Client: My target is the antitermination protein NusG from Bacteroidaceae, possibly a single domain of it.

Target sequence: MTFQYIIHHLDKPHSWFIVLTNPHTELNTKKKLEQQGFITYVPLVSVRRCWEGCIKEIHIPAIARCVFVYATDENVLRMQKEYTILNPQAVAALYQDQ

Starting minibinder, 73 residues: GGEVEEKTLIVKPSEKPFLASILEQLGKENYLSMFMRVYERVAKSYGDPKEYIRRKRKEQRERFLKVLEEVLQ

This is the structural model for those sequences.
């Protein structure tokens, strides 16, 4: 089932919001939200580290303390009891320096 | 970090639609790298997530009081 198929069959408007997590808990939070039935996204970056002649690749969140969640406004109101929720457009607007 | 190497964004095929949808929601002028810098500064200003929730509740209260003030004039 593709994401575009899901979008076309939604009952209510959904948009992307951000759960502001504690540091280093992004992937745990992603799993918790997915267990509750949410579509989530944590952008990852690959970091290569050379250690003892070996190249090790690790994947870490590209954006610290950020889990994108695809949700309705009603979902967000309920989630705000447990999570800090940010609107991505509002975040971007706060740093549009004049 | 002294031994930190180049960081490369990983976009799995299954995640491309999510990224695309997020970027569309933000608009073309909000590239991911620019958003990452902005978000880091915003996250620092919020500090503890519990303090953020407390501040948001205070802001909602202040907006409500302003609306009441305007209605009562």
């Amino acid at each position: 089932m593709t994401f575009q198929y899901i979008i076309h069959h939604l009952d209510k408007p959904h948009s992307w919001f951000i759960v502001l997590t504690n540091p280093h808990t992004e992937l745990n939070t992603k799993k918790k939200l997915e267990q509750q039935g949410f579509i989530t996204y944590v952008p990852l970056v690959s970091v290569r580290r050379c250690w003892e002649g070996c190249i090790k690749e690790i994947h870490i969140p590209a954006i610290a303390r950020c889990v994108f969640v695809y949700a309705t406004d009603e979902n967000v109101l309920r989630m705000q009891k447990e999570y800090t929720i940010l609107n991505p457009q509002a975040v971007a607007a706060l740093y549009q320096d004049q | 970090g002294g031994e930190v190497e180049e960081k490369t964004l990983i976009v799995k095929p299954s995640e491309k639609p999510f990224l695309a949808s997020i970027l569309e929601q933000l608009g073309k002028e909000n590239y991911l790298s620019m958003f990452m810098r902005v978000y880091e500064r915003v996250a620092k200003s919020y500090g503890d997530p519990k303090e953020y929730i407390r501040r948001k509740r205070k802001e909602q209260r202040e907006r409500f009081l302003k609306v009441l003030e305007e209605v009562l004039q």

What is the site like?

Consultant: It combines an exposed strand edge around target L44 to S46, an aromatic patch of target F3, W16, Y41 and F68, and a helix bearing target P88 to Y95. The binder meets it with a strand and helices. All structures and outcomes here are computed from modelled interfaces, not measured. I mark target residues as such; the rest are the binder's.

Client: S21, in the first helix, touches target F3 and W16 and hydrogen-bonds to the latter. What does S21→E do?

Consultant: Predicted binding is reduced. Glutamate keeps the hydrogen bond, but positions 17, 18 and 21 all lose target F3. The longer side chain may crowd that ring away.

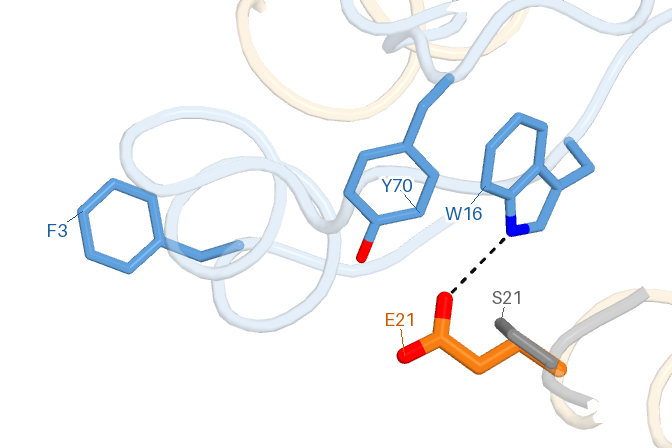
S21→E, with the old side chain gray, the new one orange, and target F3, W16 and Y70 blue. Each close-up shows one of several predicted models, with close polar atoms joined by dashes; some don't hold up in repeat predictions, and the text doesn't count them.

Client: And S21→M, replacing the same serine?

Consultant: The modelled interaction gets weaker. Methionine reaches target W16 and Y70, but the hydrogen bond and the contacts with target F3 disappear. Both mutants suggest that this spot suits a small residue.

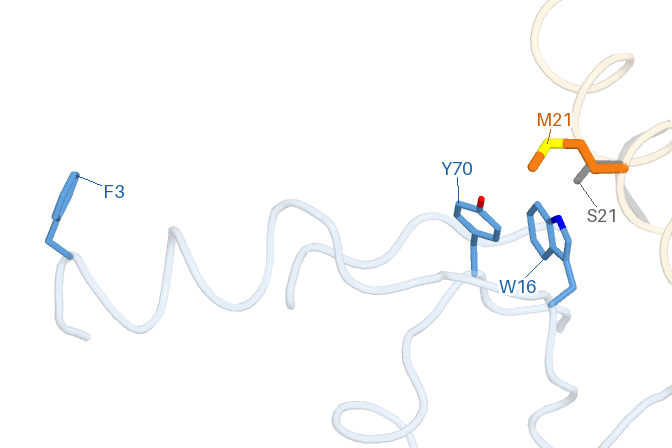
S21→M beside target F3, W16 and Y70.

Client: I10 makes a backbone hydrogen bond with target L44 and lies against target L44, V45, S46 and H59. What about I10→S?

Consultant: Predicted affinity decreases sharply, and the binder has no reliable placement. Serine could make the same backbone bond, so the hydrophobic side chain probably holds this segment in position.

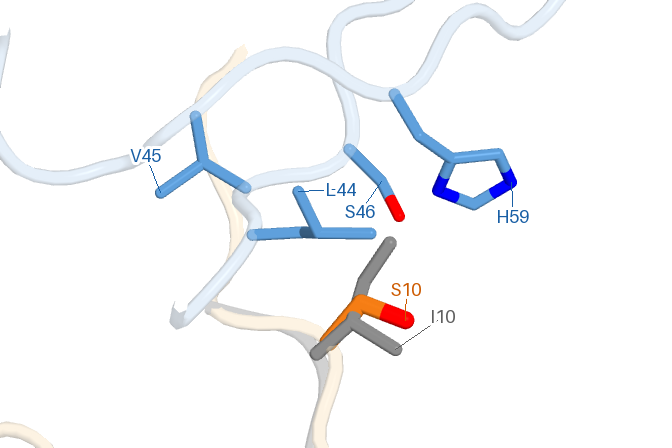
I10→S with target L44, V45, S46 and H59.

Client: One mutant combines F18→M, I22→S and N30→T. F18 touches target F3, W16, I39 and Y41; I22 touches target W16, Y41 and F68; N30 has no consistent partner.

Consultant: Predicted binding is greatly reduced, with no dependable complex to inspect. Stripping hydrophobic cover from the aromatic patch is a plausible cause, though the edits cannot be separated here.

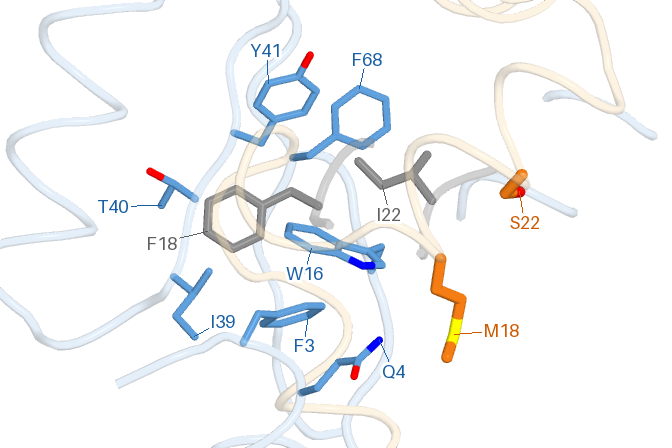
F18→M and I22→S laid onto the earlier pose, near target F3, W16, I39, Y41 and F68.

Client: What if F18→Q alone replaces that ring in the aromatic patch?

Consultant: The modelled interaction gets much weaker, and its geometry becomes uncertain. A flexible, polar amide is likely a poor substitute for a ring among target W16, I39 and Y41.

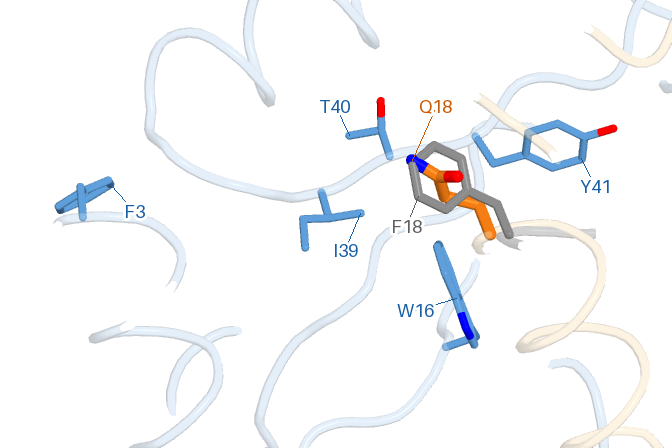
F18→Q among target F3, W16, I39, T40 and Y41.

Client: And I22→W alone, where isoleucine meets target W16, Y41 and F68?

Consultant: There is a large decrease in predicted affinity, and no convincing arrangement emerges. Tryptophan is hydrophobic, but probably too bulky for the space between those rings.

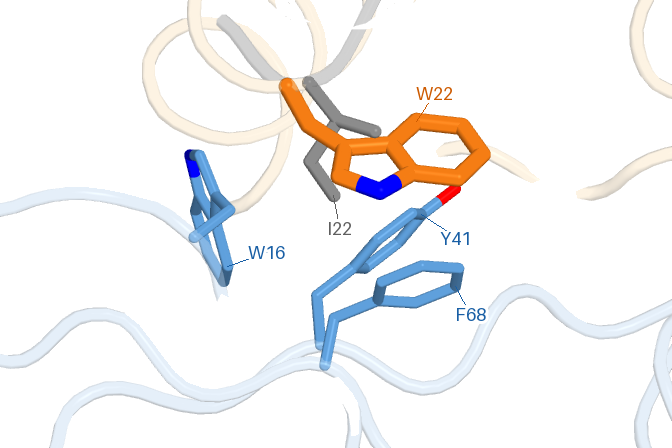
I22→W against target W16, Y41 and F68.

Client: How about T8→L, I22→A and I53→H together? T8 pairs with the backbone of target S46, I22 sits in the aromatic patch, and I53 touches target Y83.

Consultant: Predicted binding is strongly reduced, leaving no trustworthy pose. Alanine may leave a cavity at position 22, although either other edit could contribute.

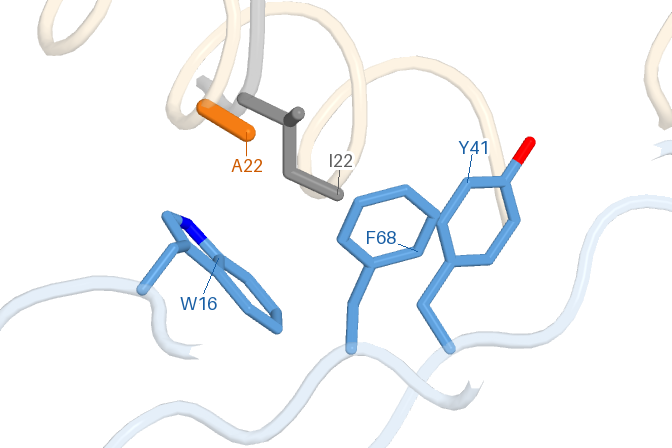
I22→A with target W16, Y41 and F68.

Client: Q25 touches target W16 and Q89, hydrogen-bonding to both, the former through its backbone. What happens with Q25→N?

Consultant: Predicted affinity decreases. Only a backbone hydrogen bond to target Q89 is seen for N25. Being one carbon shorter, asparagine apparently cannot bring its amide to target W16.

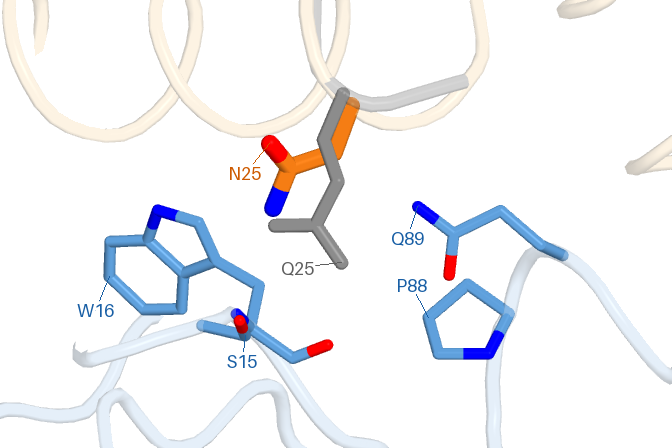
Q25→N near target S15, W16, P88 and Q89.

Client: P49, in a loop, has a backbone hydrogen bond to target T84. What does P49→N give?

Consultant: Predicted binding is improved, and this mutant replaces the start as the current lead. N49 has no lasting contact, but the binder shifts: L26 gains target Q89, N30 gains target A92, and Y31 gains target F68, while Q25 gives up contacts with target Q89 and F35 leaves target I18. Removing proline may free the loop and let the helices settle differently.

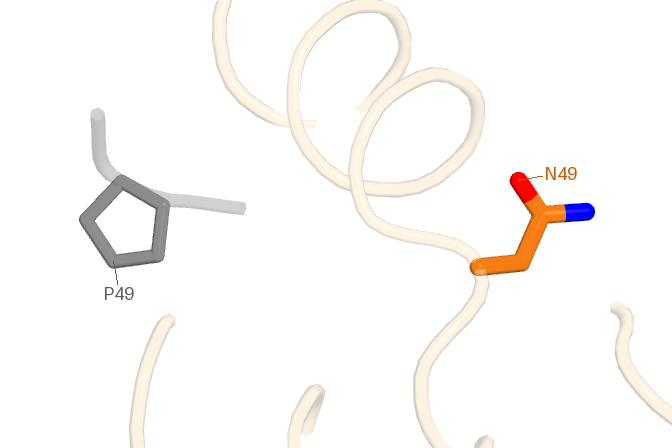
P49→N, with the old binder laid onto the new pose and no target residue near enough to draw.

Client: On that background, what about E15→F? The glutamate rests against target Y41.

Consultant: The modelled interaction gets weaker. Phenylalanine touches the same tyrosine, so the contacts do not explain the loss.

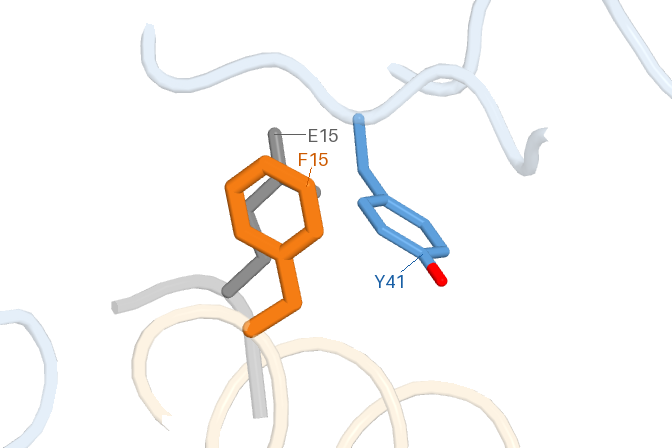
E15→F beside target Y41.

Client: F64, in the third helix, only grazes target V45. How does F64→Q fare?

Consultant: It reduces predicted binding. Q64 has no regular partner, though V38 picks up target I63. With so little direct contact lost, phenylalanine may be supporting the binder's own fold.

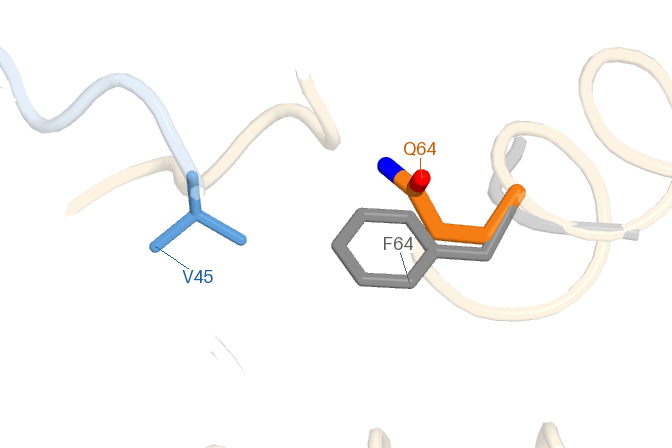
F64→Q near target V45.

Client: Take E6→Q, I22→L and S33→Y. E6 brushes target S46 and V47, I22 meets target W16, Y41 and F68, and S33 touches target Y95 and hydrogen-bonds to the backbone of target A92.

Consultant: Predicted affinity decreases steeply. Q6 remains peripheral, and L22 keeps the same aromatic partners. Y33 touches target Y95 and Q96 but lacks the hydrogen bond, and S21 no longer nestles against target W16. The missing bond or leucine's different branching could be responsible; neither is isolated.

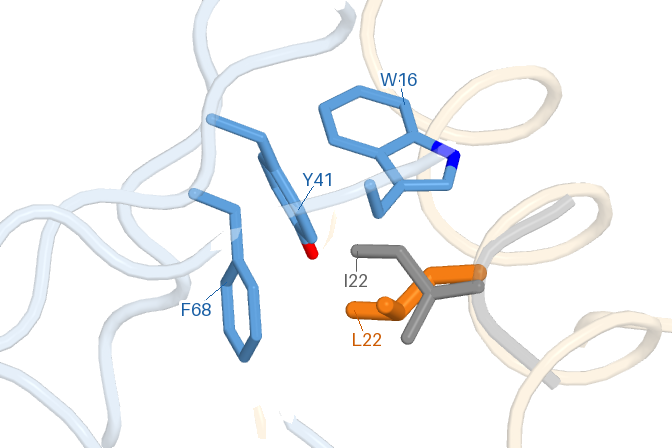
I22→L among target W16, Y41 and F68.

Client: What of K7→V, E24→R and V38→T? K7 lies over target V45 and V47, E24 has no stable contact, and V38 skims target A62 and A64.

Consultant: The modelled interaction gets stronger, so all three join P49→N in the current lead. V7 keeps the same partners, R24 still has none, and T38 touches target A62 and hydrogen-bonds to its backbone. Strand pairing also extends, with backbone bonds from G2, E3 and E5 to target R49, C50 and R48, respectively. Valine's preference for strands and threonine's added hydroxyl are both plausible reasons, but the credit belongs to the set.

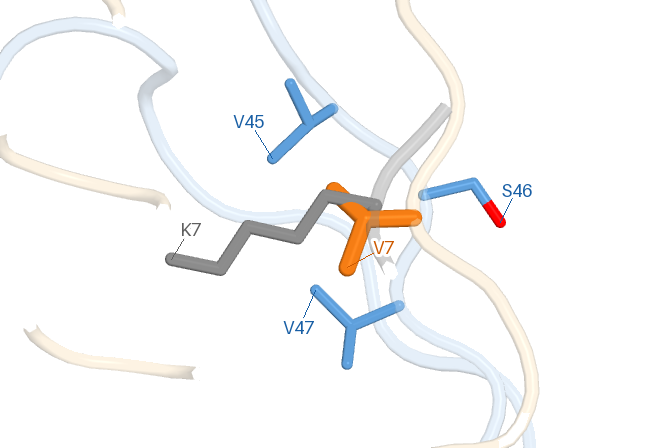
K7→V alongside target V45, S46 and V47.

Client: Y31 contacts target I63 and F68. What does Y31→F do?

Consultant: Predicted binding is essentially unchanged, and the current lead stays. F31 meets target P43 and F68, which suggests that the hydroxyl contributes little.

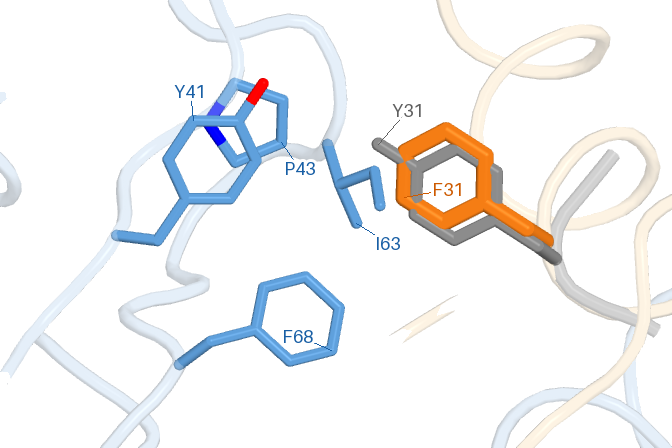
Y31→F with target Y41, P43, I63 and F68.

Client: And R37→A, where arginine leans on target Y95?

Consultant: Predicted affinity stays about the same, so the edit is not kept. Alanine still reaches that tyrosine, while target R49 trades contacts with binder G2 and V4 for binder Y46. The long, charged side chain seems dispensable.

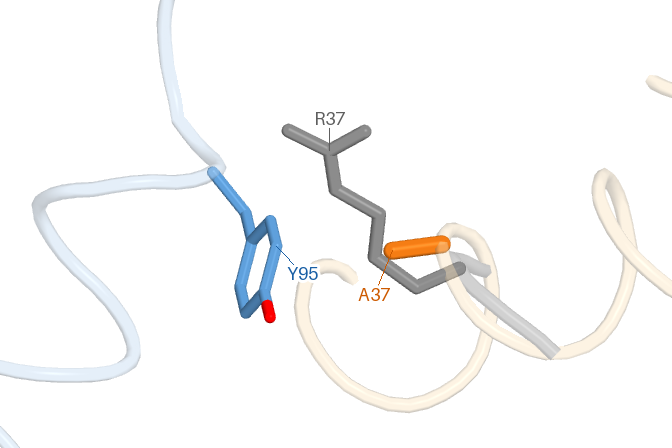
R37→A beside target Y95.

Client: T8 pairs with target S46, backbone to backbone. What about T8→E?

Consultant: The modelled interaction is about as strong as before, and T8 stays. Glutamate preserves the pairing, presumably because that bond needs only main-chain atoms.

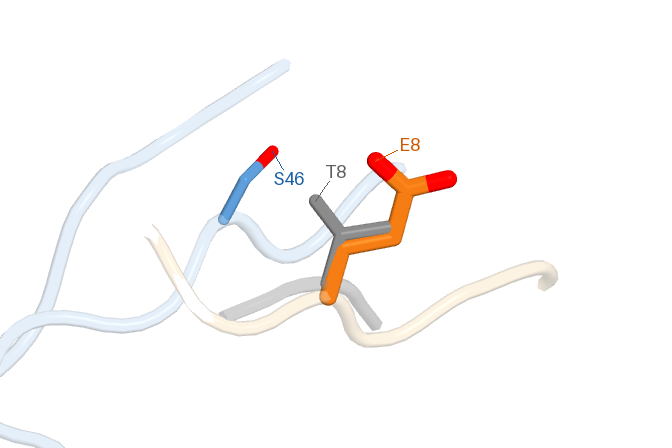
T8→E opposite target S46.

Client: Consider E15→S, L26→F and E29→R. E15 touches target Y41, L26 touches target P88 and Q89, and E29 just reaches target Q96.

Consultant: Together they leave predicted binding roughly unchanged and are not carried forward. S15 and F26 keep those partners, R29 has none, and Q25 loses a backbone bond to target Q89. These positions may tolerate the edits, or opposing effects may cancel.

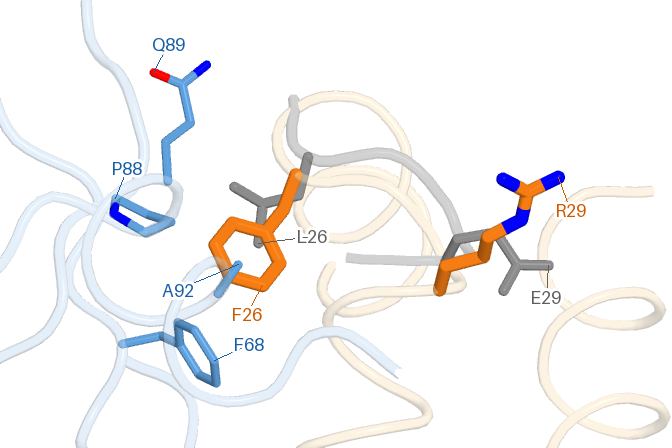
L26→F and E29→R near target F68, P88, Q89 and A92.

Client: How does F18→H fare with Y31→F and R37→A? In the current lead, F18 touches target W16, I39 and Y41, Y31 touches target I63 and F68, and R37 touches target Y95.

Consultant: Predicted affinity holds about level, so the current lead is retained. All those contacts persist, while H18 adds target F3 and F31 adds target P43. Since the other two edits are each neutral alone, histidine appears tolerated. Its flat ring may supply what glutamine and methionine lack, although those mutants have an earlier background.

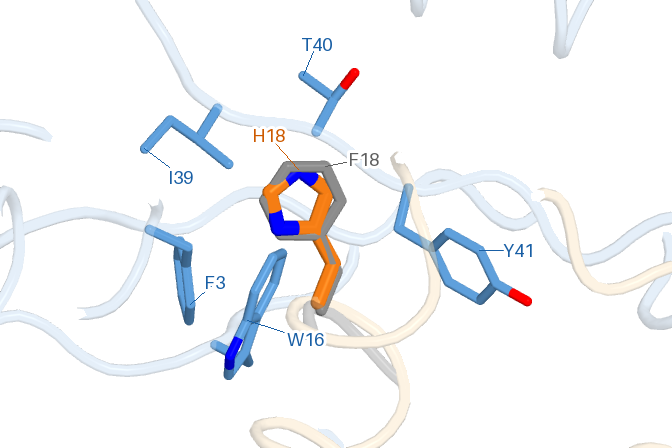
F18→H among target F3, W16, I39, T40 and Y41.

Client: F35, in the second helix, presses against target V45 and A62. What happens with F35→L?

Consultant: Predicted affinity increases, making this the current lead. L35 has only a glancing contact with target A62, but E6 now rests on target R48 and Q25 on target S15. A smaller side chain may let the rest of the interface seat more closely.

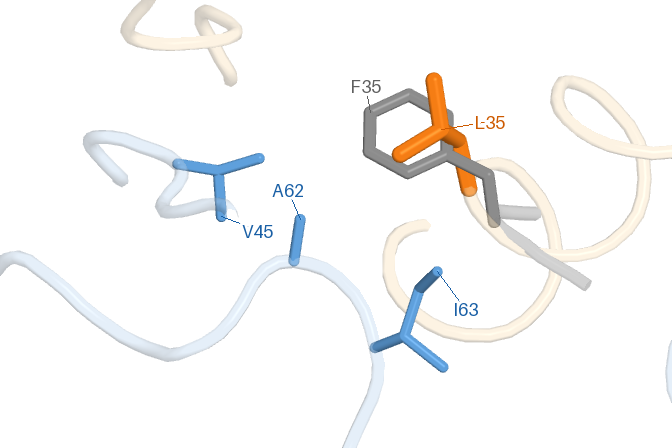
F35→L near target V45, A62 and I63.

Client: Which design comes out best overall?

Consultant: That one, carrying K7→V, E24→R, F35→L, V38→T and P49→N. Its predicted binding is greatly improved over the start, and its interface is modelled with confidence.

Final sequence: GGEVEEVTLIVKPSEKPFLASILRQLGKENYLSMLMRTYERVAKSYGDNKEYIRRKRKEQRERFLKVLEEVLQ

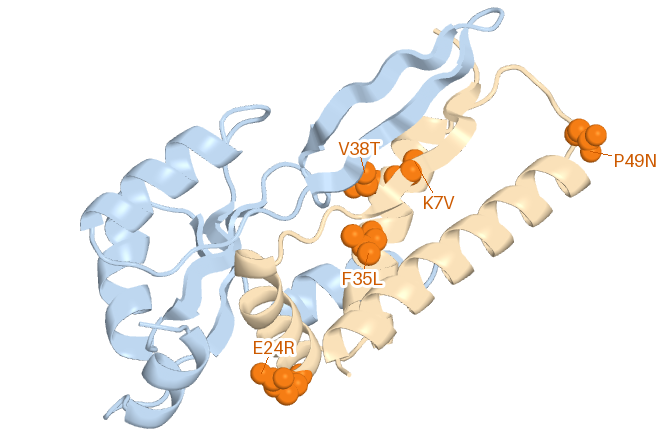
The whole final complex, with the target pale blue, the binder pale orange, and side chains that differ from the start as orange spheres.

Client: So what does this target want from a binder?

Consultant: The predictions favor a strand paired along target L44 to C50, with a hydrophobic anchor at I10 and valine fitting at position 7. Over the aromatic patch, they favor a ring at 18, a small serine at 21, isoleucine at 22, and glutamine at 25, long enough to reach the backbone of target W16. In the second helix, the preferred design has leucine at 35 and small hydroxyl residues at 33 and 38, bonded to the backbones of target A92 and A62, though neither hydroxyl is tested alone. Asparagine is favored over proline at 49, while positions 8, 31 and 37 allow some variation.

They argue against serine at 10, glutamine at 18 or 64, long side chains at 21, tryptophan at 22, a shorter amide at 25, and phenylalanine at 15. Every mutant that replaces I22 has much weaker predicted binding, so that residue is safest left alone.